Shaping a nanobody against an Lcl C-terminal domain protein

The target is a bacterial Lcl C-terminal domain-containing protein. The site on it combines a helix, rich in aromatic and lysine side chains, with neighbouring loops and strands.

Target sequence: MIKAILTLTLTAVVSSAWFVPSFGSYGSDSTNIDTNYVRDDKQEVVIDNKNHKMFYDSKPTKRMHFIKAWSYCQKMDYLGKIDWRVPTKDESRDLLELSRSNVKSKHAFKNVDRERYWTSTEFRDGIDGWYVDFDLGRYSTEEFTKLYRVICVRDSKD

Starting nanobody: DVQLVESGGGLVQPGGSLRLSCAASGRTSSIDTMGWFRQAPGKEREFIGAINVEGGRTYYALSEKGRFTISRDNSKNTLYLQMNSLRPEDTAVYYCAAYAESEDEDEDGTLYWGQGTLVTVSS

Backbone model:
């Protein structure tokens, strides 16, 4: 007893060299928020709960020279606090979120521009200082006379 | 706008001391921060330190801690640099700088420079 039922199918195969579309991880863009950084929308600050820091996030500053950035933060009187300062290179680097497609700051920040921001850290003592770039998501060095923005920080030892 | 004139430079022996002055004139009420820079021959301009005009707080570059002191006489609009324990590598032209805020609050301020005063440290 022989059953041979085989349907002949003609398939036209068009082969082209093309890339497979890549998909970003759905969770990495929306669910990988660094929960150590929490914004207080009423006071317009961002709290780093791991390191106990408070960052000003009400509006971007004007661009300024390195020496002005230092005095700008120390003169800031915001929320009745007078202990504002320029963040260090390490503190500023920790604000980067490279997975973001627009401004590359931690998601808690609302008022960081896609610009360069001074840090308080010198690279070559007396010659140039470190800045953080929230457009490119990197940090580098520049001469003190360049005009960049600043985000002021304080210790939040409440 | 703002004019800055340094004085007090000269020849000093190693281990010696020198006090530089910088007189500010013109739009001095707009000055927010004053500071000192130096430039040795063939080197980049180096920041020494700065003083906030309001409140008088000072900031020093890490390389200059302990030997140099910045101060200001508000009544004379004069910035000072006291340099102690001078070394041959401190030989440079020393520049006064002032950051003045713009009259237009929406514009960035301006950094003004003096012409410099030469300090030579040699035996």
């Amino acid at each position: 007893m022989i059953k041979a039922i085989l349907t002949l199918t003609l398939t036209a195969v068009v082969s082209s060299a093309w890339f497979v579309p890549s998909f970003g991880s759905y969770g990495s863009d929306s669910t990988n928020i660094d929960t150590n950084y929490v914004r207080d929308d009423k006071q317009e600050v961002v709290i780093d709960n791991k390191n106990h820091k408070m960052f000003y996030d009400s509006k971007p500053t004007k661009r300024m020279h390195f020496i002005k950035a230092w005095s700008y933060c120390q003169k800031m009187d915001y929320l009745g606090k007078i202990d504002w300062r320029v963040p260090t290179k390490d503190e500023s680097r920790d604000l980067l979120e490279l997975s973001r497609s627009n401004v590359k700051s931690k998601h808690a920040f609302k008022n960081v521009d896609r610009e360069r921001y001074w840090t308080s850290t010198e690279f070559r003592d007396g010659i140039d200082g470190w800045y953080v770039d929230f457009d490119l998501g990197r940090y580098s060095t520049e001469e003190f006379t360049k005009l960049y923005r600043v985000i002021c920080v304080r210790d939040s030892k409440d | 706008d703002v004019q800055l004139v340094e004085s007090g430079g000269g020849l000093v022996q190693p281990g010696g001391s020198l006090r530089l002055s910088c007189a500010a004139s013109g739009r001095t009420s707009s000055i927010d921060t004053m500071g000192w820079f130096r430039q040795a021959p063939g080197k980049e301009r180096e920041f020494i330190g700065a003083i906030n005009v309001e409140g008088g707080r000072t900031y020093y570059a890490l390389s200059e801690k302990g030997r140099f002191t910045i101060s200001r006489d508000n009544s004379k609009n004069t910035l000072y640099l006291q340099m102690n324990s001078l070394r041959p590598e401190d030989t440079a032209v020393y520049y006064c700088a002032a950051y003045a805020e713009s009259e237009d609050e929406d514009e960035d301020g301006t950094l003004y420079w003096g012409q410099g005063t030469l300090v030579t440290v040699s035996s």

Numbering runs sequentially along each chain, without an antibody scheme. All structures and binding effects here are computed estimates that only experiments could confirm.

The target helix presents I67, K68, W70, S71, Q74 and K75 to the nanobody's CDR1 and CDR2 loops. At the start, CDR3 reaches the preceding target loop around K62, R63 and H65, while the nanobody's framework meets target R124, D125, G126, F144 and T145. Each round changes the running best and is judged against it.

What happens when R57S shortens a side chain in CDR2? The modelled interface improves, and this becomes the running best. The arginine lay against target W70 and Q74, whereas serine only grazes Q74. Less contact does not explain a gain, though removing a positive charge near a lysine-bearing helix may help.

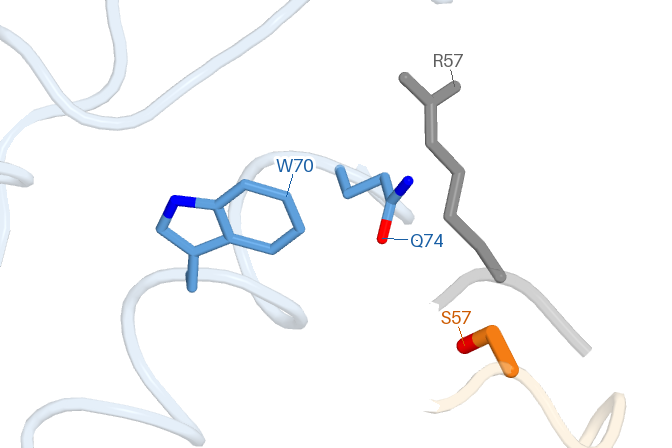
R57S beside target W70 and Q74, with the old side chain in gray, the new one in orange and target residues in blue. Each close-up shows one of several predicted models, with close polar atoms joined by dashes; the text goes by what most predictions agree on, which may be fewer bonds.

How does D32S/Y59D, spanning CDR1 and CDR2, fare? It is expected to be a far weaker binder and is dropped. Binder D32 formed salt bridges with target K68 and K75, while binder Y59 rested on target I67 and W70 and hydrogen-bonded to E122. The variant has no reliable placement. Losing either the charge pairing or the aromatic ring could be responsible.

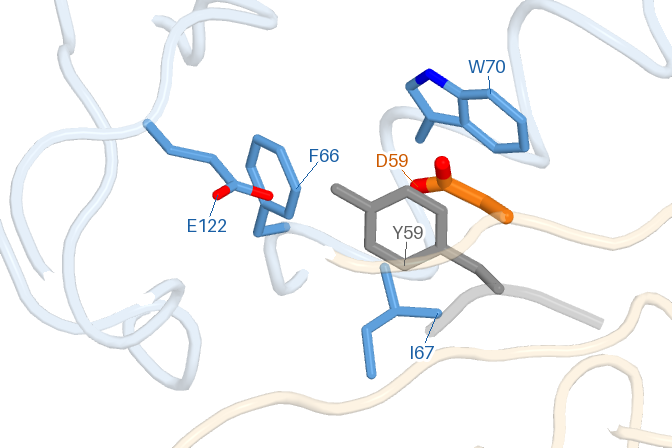
Y59D with target F66, I67, W70 and E122.

What about T33R/E54D, in the same loops? The modelled interface deteriorates sharply, so the running best stands. Binder T33 touched target H65, and binder E54 hardly reached target K75. Again no dependable pose emerges. An arginine near target K68 might bring crowding and repulsion, but the two changes cannot be separated.

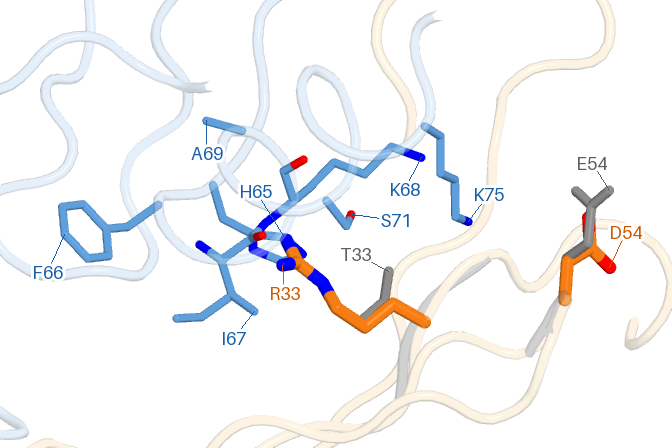
T33R/E54D laid onto the earlier design's pose, near target H65, I67, K68, S71 and K75.

Where does T33I/D108E, in CDR1 and CDR3, lead? This design is expected to be a far stronger binder, and both changes are carried forward. Where threonine met target H65, isoleucine nestles against I67, K68 and S71, plausibly covering nonpolar parts of the helix. Binder E108 still touches target R63, but lacks the aspartate's salt bridge and hydrogen bond. This round alone cannot divide the credit.

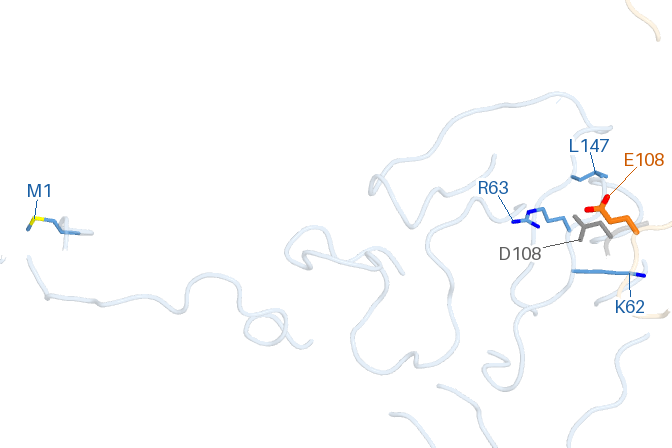
D108E with target K62, R63 and L147.

What does a ring do at that CDR1 position, with I33H? The modelled interface deteriorates greatly, and isoleucine stays. Histidine contacts target H65 and K68 but gives up I67 and S71, and binder D32 loses its salt bridge to target K75. A flat, polar ring seems a poor substitute for a branched hydrocarbon here.

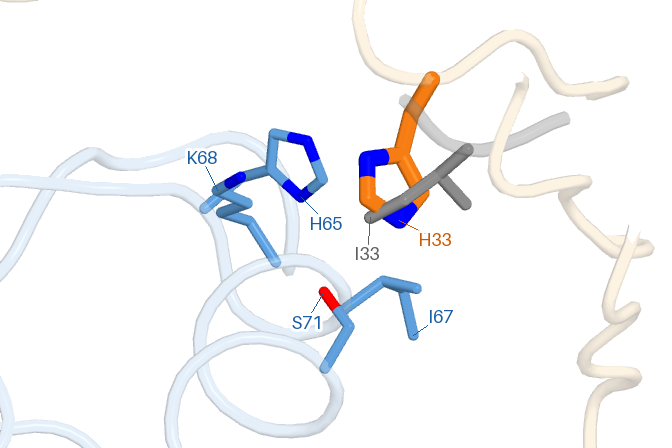
I33H among target H65, I67, K68 and S71.

And S57L/E105S, in CDR2 and CDR3? The variant is expected to be a weaker binder and is set aside. Binder S57, by now touching target W70 and hydrogen-bonding to Q74, gives way to a leucine that touches both without that bond. Binder position 105 keeps its backbone hydrogen bond to target K62. The visible differences lie in CDR2, but either change could carry the cost.

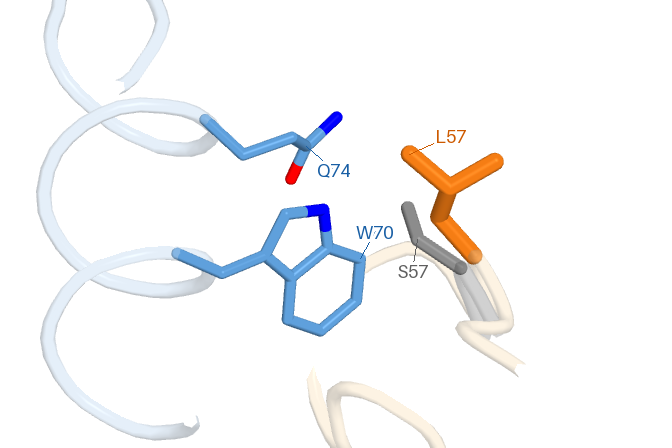
S57L beside target W70 and Q74.

How does an aromatic side chain do there, with S57W? The modelled interface deteriorates, so serine remains. Tryptophan spreads over target I67, W70, S71 and Q74, but nearby binder N52 loses its contacts with target W70 and K75 and its hydrogen bond to Q74. The large ring appears to gain surface at its neighbour's expense.

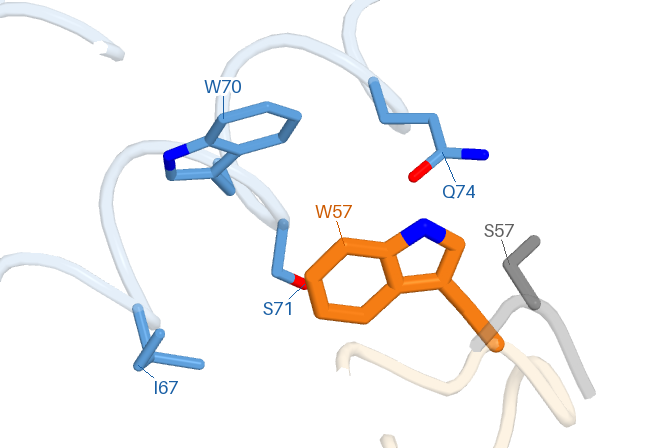
S57W with target I67, W70, S71 and Q74.

What if I33S makes the CDR1 side chain small and polar? A far weaker binder is expected, and the change is discarded. Isoleucine's contacts with target I67, K68 and S71 vanish, and serine finds no lasting partner. It is probably too short and too polar to cover this patch.

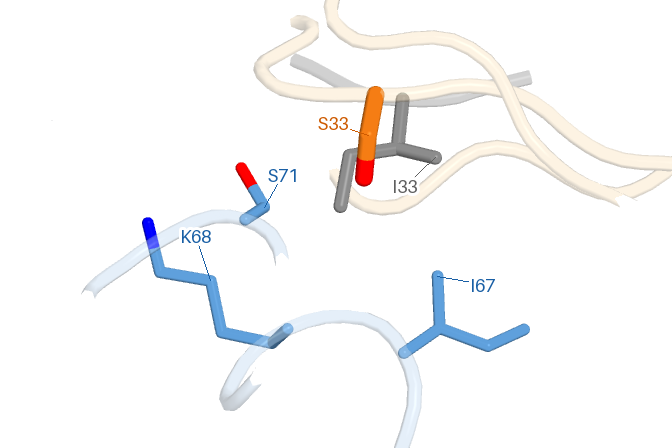
I33S with target I67, K68 and S71.

What follows from Y99I in CDR3? The modelled interface improves, giving a new running best. Tyrosine leaned on target H65 and K68, which isoleucine only brushes. Elsewhere in the loop, binder E101 loses its salt bridges to target K62 and K68, while binder D106 gains salt bridges to target R63 and R149 and a backbone hydrogen bond with R63. The benefit may therefore be indirect, coming from how CDR3 settles.

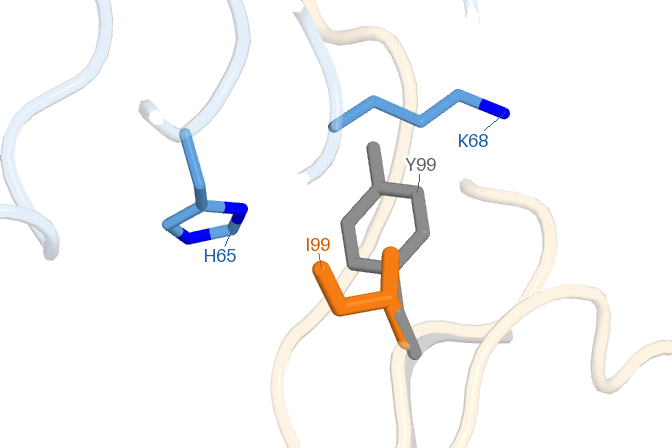
Y99I beside target H65 and K68.

How is a flexible side chain received in CDR2, with S57M? The modelled interface is about as good as before, and serine is kept. Methionine trades the hydrogen bond to target Q74 for contact with W70, apparently an even exchange. Binder N52 also leaves target K75, suggesting that this contact is dispensable.

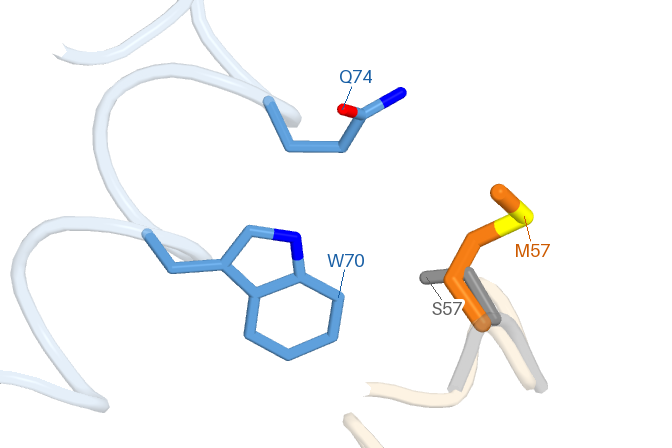
S57M beside target W70 and Q74.

What does more bulk do in CDR1, with I33W? The result is expected to be a weaker binder and is not kept. Tryptophan touches target I67 and hydrogen-bonds to its backbone, but loses K68 and S71, and binder Y59 comes away from target I67. Shape seems to matter here as well as nonpolar surface.

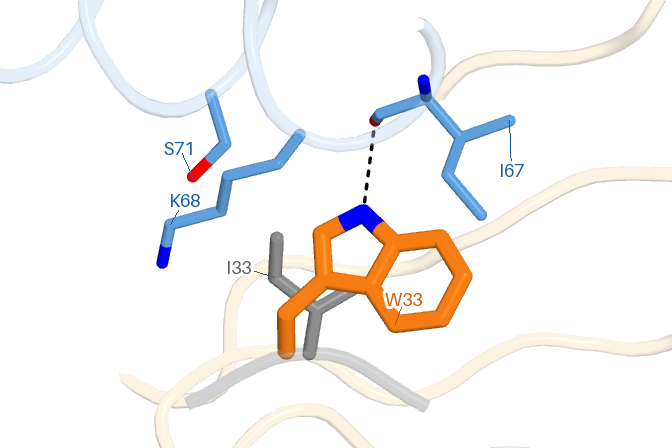
I33W with target I67, K68 and S71.

What if I33T restores the starting residue? The modelled interface deteriorates, and the running best holds. Threonine hydrogen-bonds to target S71 in place of isoleucine's fit against I67, K68 and S71. This single reversal shows that isoleucine contributes in its own right, probably through nonpolar contact.

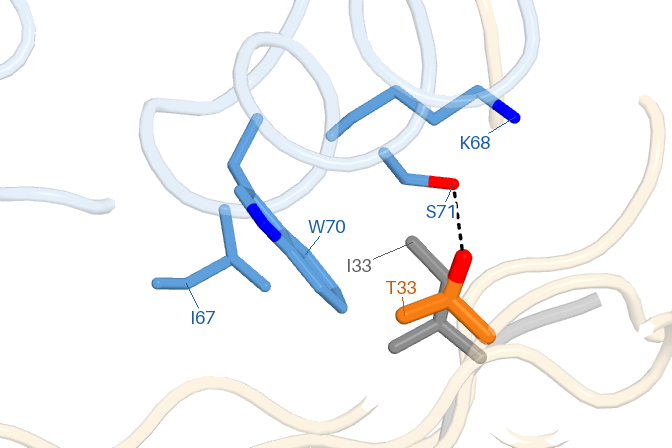
I33T with target I67, K68, W70 and S71.

How do I33W/S57L behave together? The pair is expected to give a weaker binder, and neither is adopted. Tryptophan now lies against target I67, W70 and S71, hydrogen-bonding to S71, while leucine swaps serine's bond to target Q74 for contact with W70. Binder N52 loses its hydrogen bonds to target S71 and Q74, which suggests competition for the same stretch of helix.

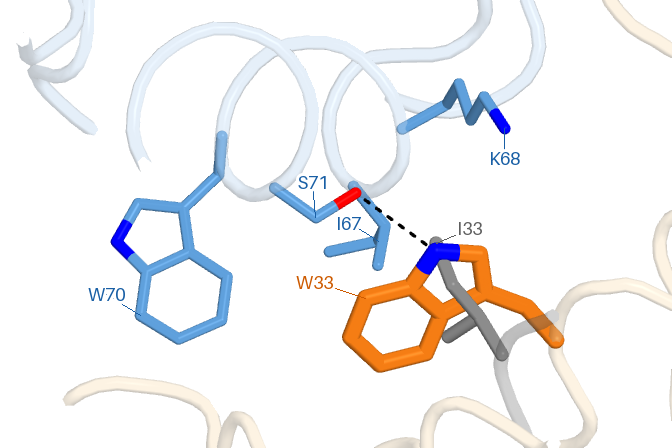
I33W with target I67, K68, W70 and S71.

What comes of returning CDR3 to its starting sequence with I99Y/E108D? The modelled interface deteriorates, so binder I99 and E108 stay. Tyrosine regains target H65 and K68. In the running best, the glutamate lies along target K62, M64, K68 and Y72, whereas aspartate sits against R63 and L147; both hydrogen-bond to the R63 backbone. The loop seems less well seated, though neither change can be singled out.

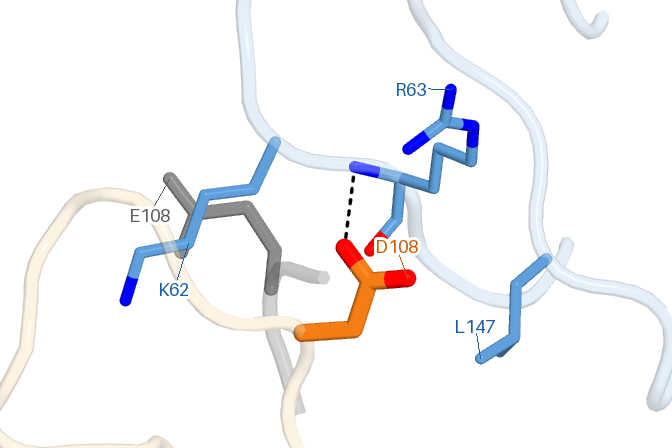
E108D, with the old binder laid onto the new pose, near target K62, R63 and L147.

What does another acid in CDR3 bring, with I99E? A weaker binder is expected, and isoleucine is retained. Glutamate makes fuller contact with target K68, but without a salt bridge. Meanwhile binder D106 loses its salt bridges to target R63 and R149, and binder I33 loses target I67. Those losses plausibly outweigh the new contact.

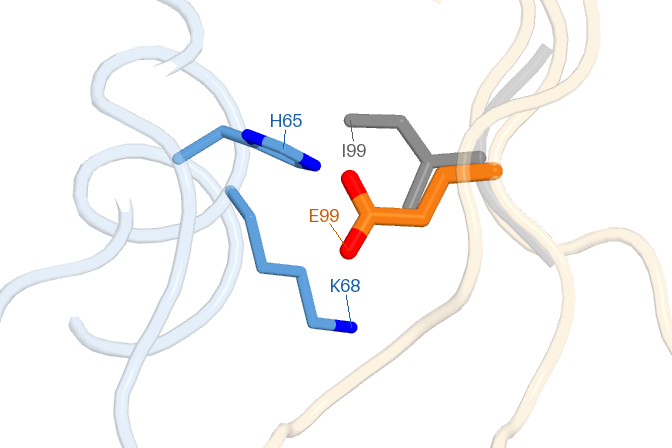
I99E beside target H65 and K68.

And reversing an earlier pair, with I33T/E108D? The modelled interface deteriorates, leaving the running best in place. Threonine again offers just a hydrogen bond to target S71. Aspartate keeps target K62, R63 and M64 and forms a salt bridge with K68, but no longer rests against K68 or Y72. Since I33T was unfavorable alone, the effect of E108D remains uncertain.

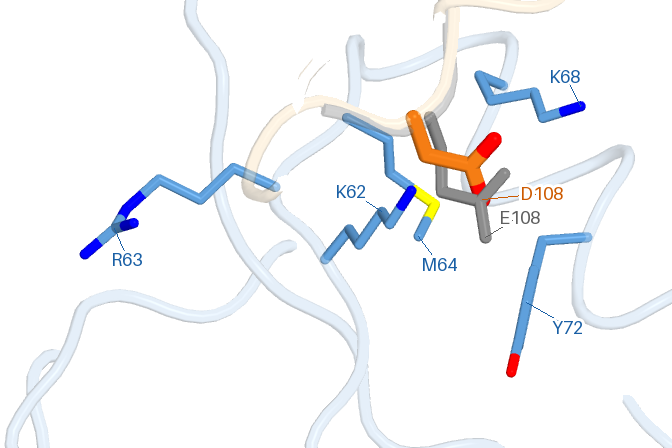
E108D with target K62, R63, M64, K68 and Y72.

What does T58M do in CDR2? The modelled interface is essentially unchanged in quality, and threonine stays. Both side chains merely skim target W70, so this position probably has little influence.

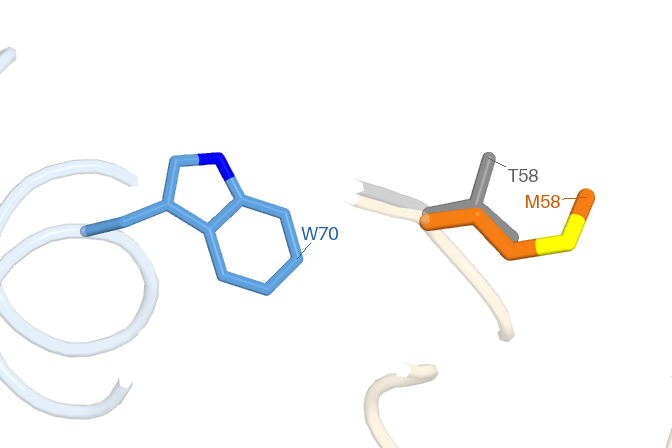
T58M beside target W70.

The best design overall carries T33I/R57S/Y99I/D108E. It is expected to be a far stronger binder than the starting nanobody, and its interface is predicted with confidence.

Final sequence: DVQLVESGGGLVQPGGSLRLSCAASGRTSSIDIMGWFRQAPGKEREFIGAINVEGGSTYYALSEKGRFTISRDNSKNTLYLQMNSLRPEDTAVYYCAAIAESEDEDEEGTLYWGQGTLVTVSS

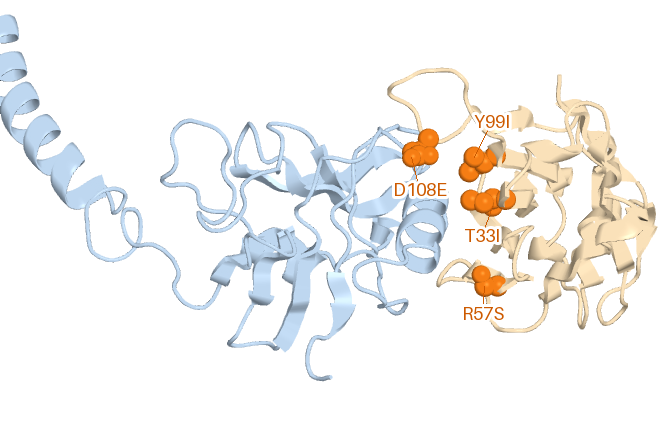
The final complex, with the target in pale blue, the binder in pale orange and the side chains of T33I/R57S/Y99I/D108E as orange spheres.

So what does this target want from a binder? The predictions most clearly favor a branched, nonpolar side chain at binder position 33, against target I67, K68 and S71; small polar residues and rings do worse. Along the same helix, they favor leaving binder N52 free to hydrogen-bond to target S71 and Q74, with serine at binder position 57. Methionine is tolerated there, while arginine and tryptophan are disfavored. Acidic D32 and aromatic Y59 on the binder look worth preserving, although they were only changed together.

In CDR3, the predictions favor isoleucine over tyrosine or glutamate at position 99, in an arrangement where binder D106 pairs with target R63 and R149. Binder E108 lies along target K62, M64, K68 and Y72, though its separate contribution is untested. The framework also takes part, with binder F47 on target I67, G126 and F144, and binder E44 paired with target R124. The thing to avoid, in these models, is a side chain that gains contacts of its own while costing its neighbours their hydrogen bonds and salt bridges.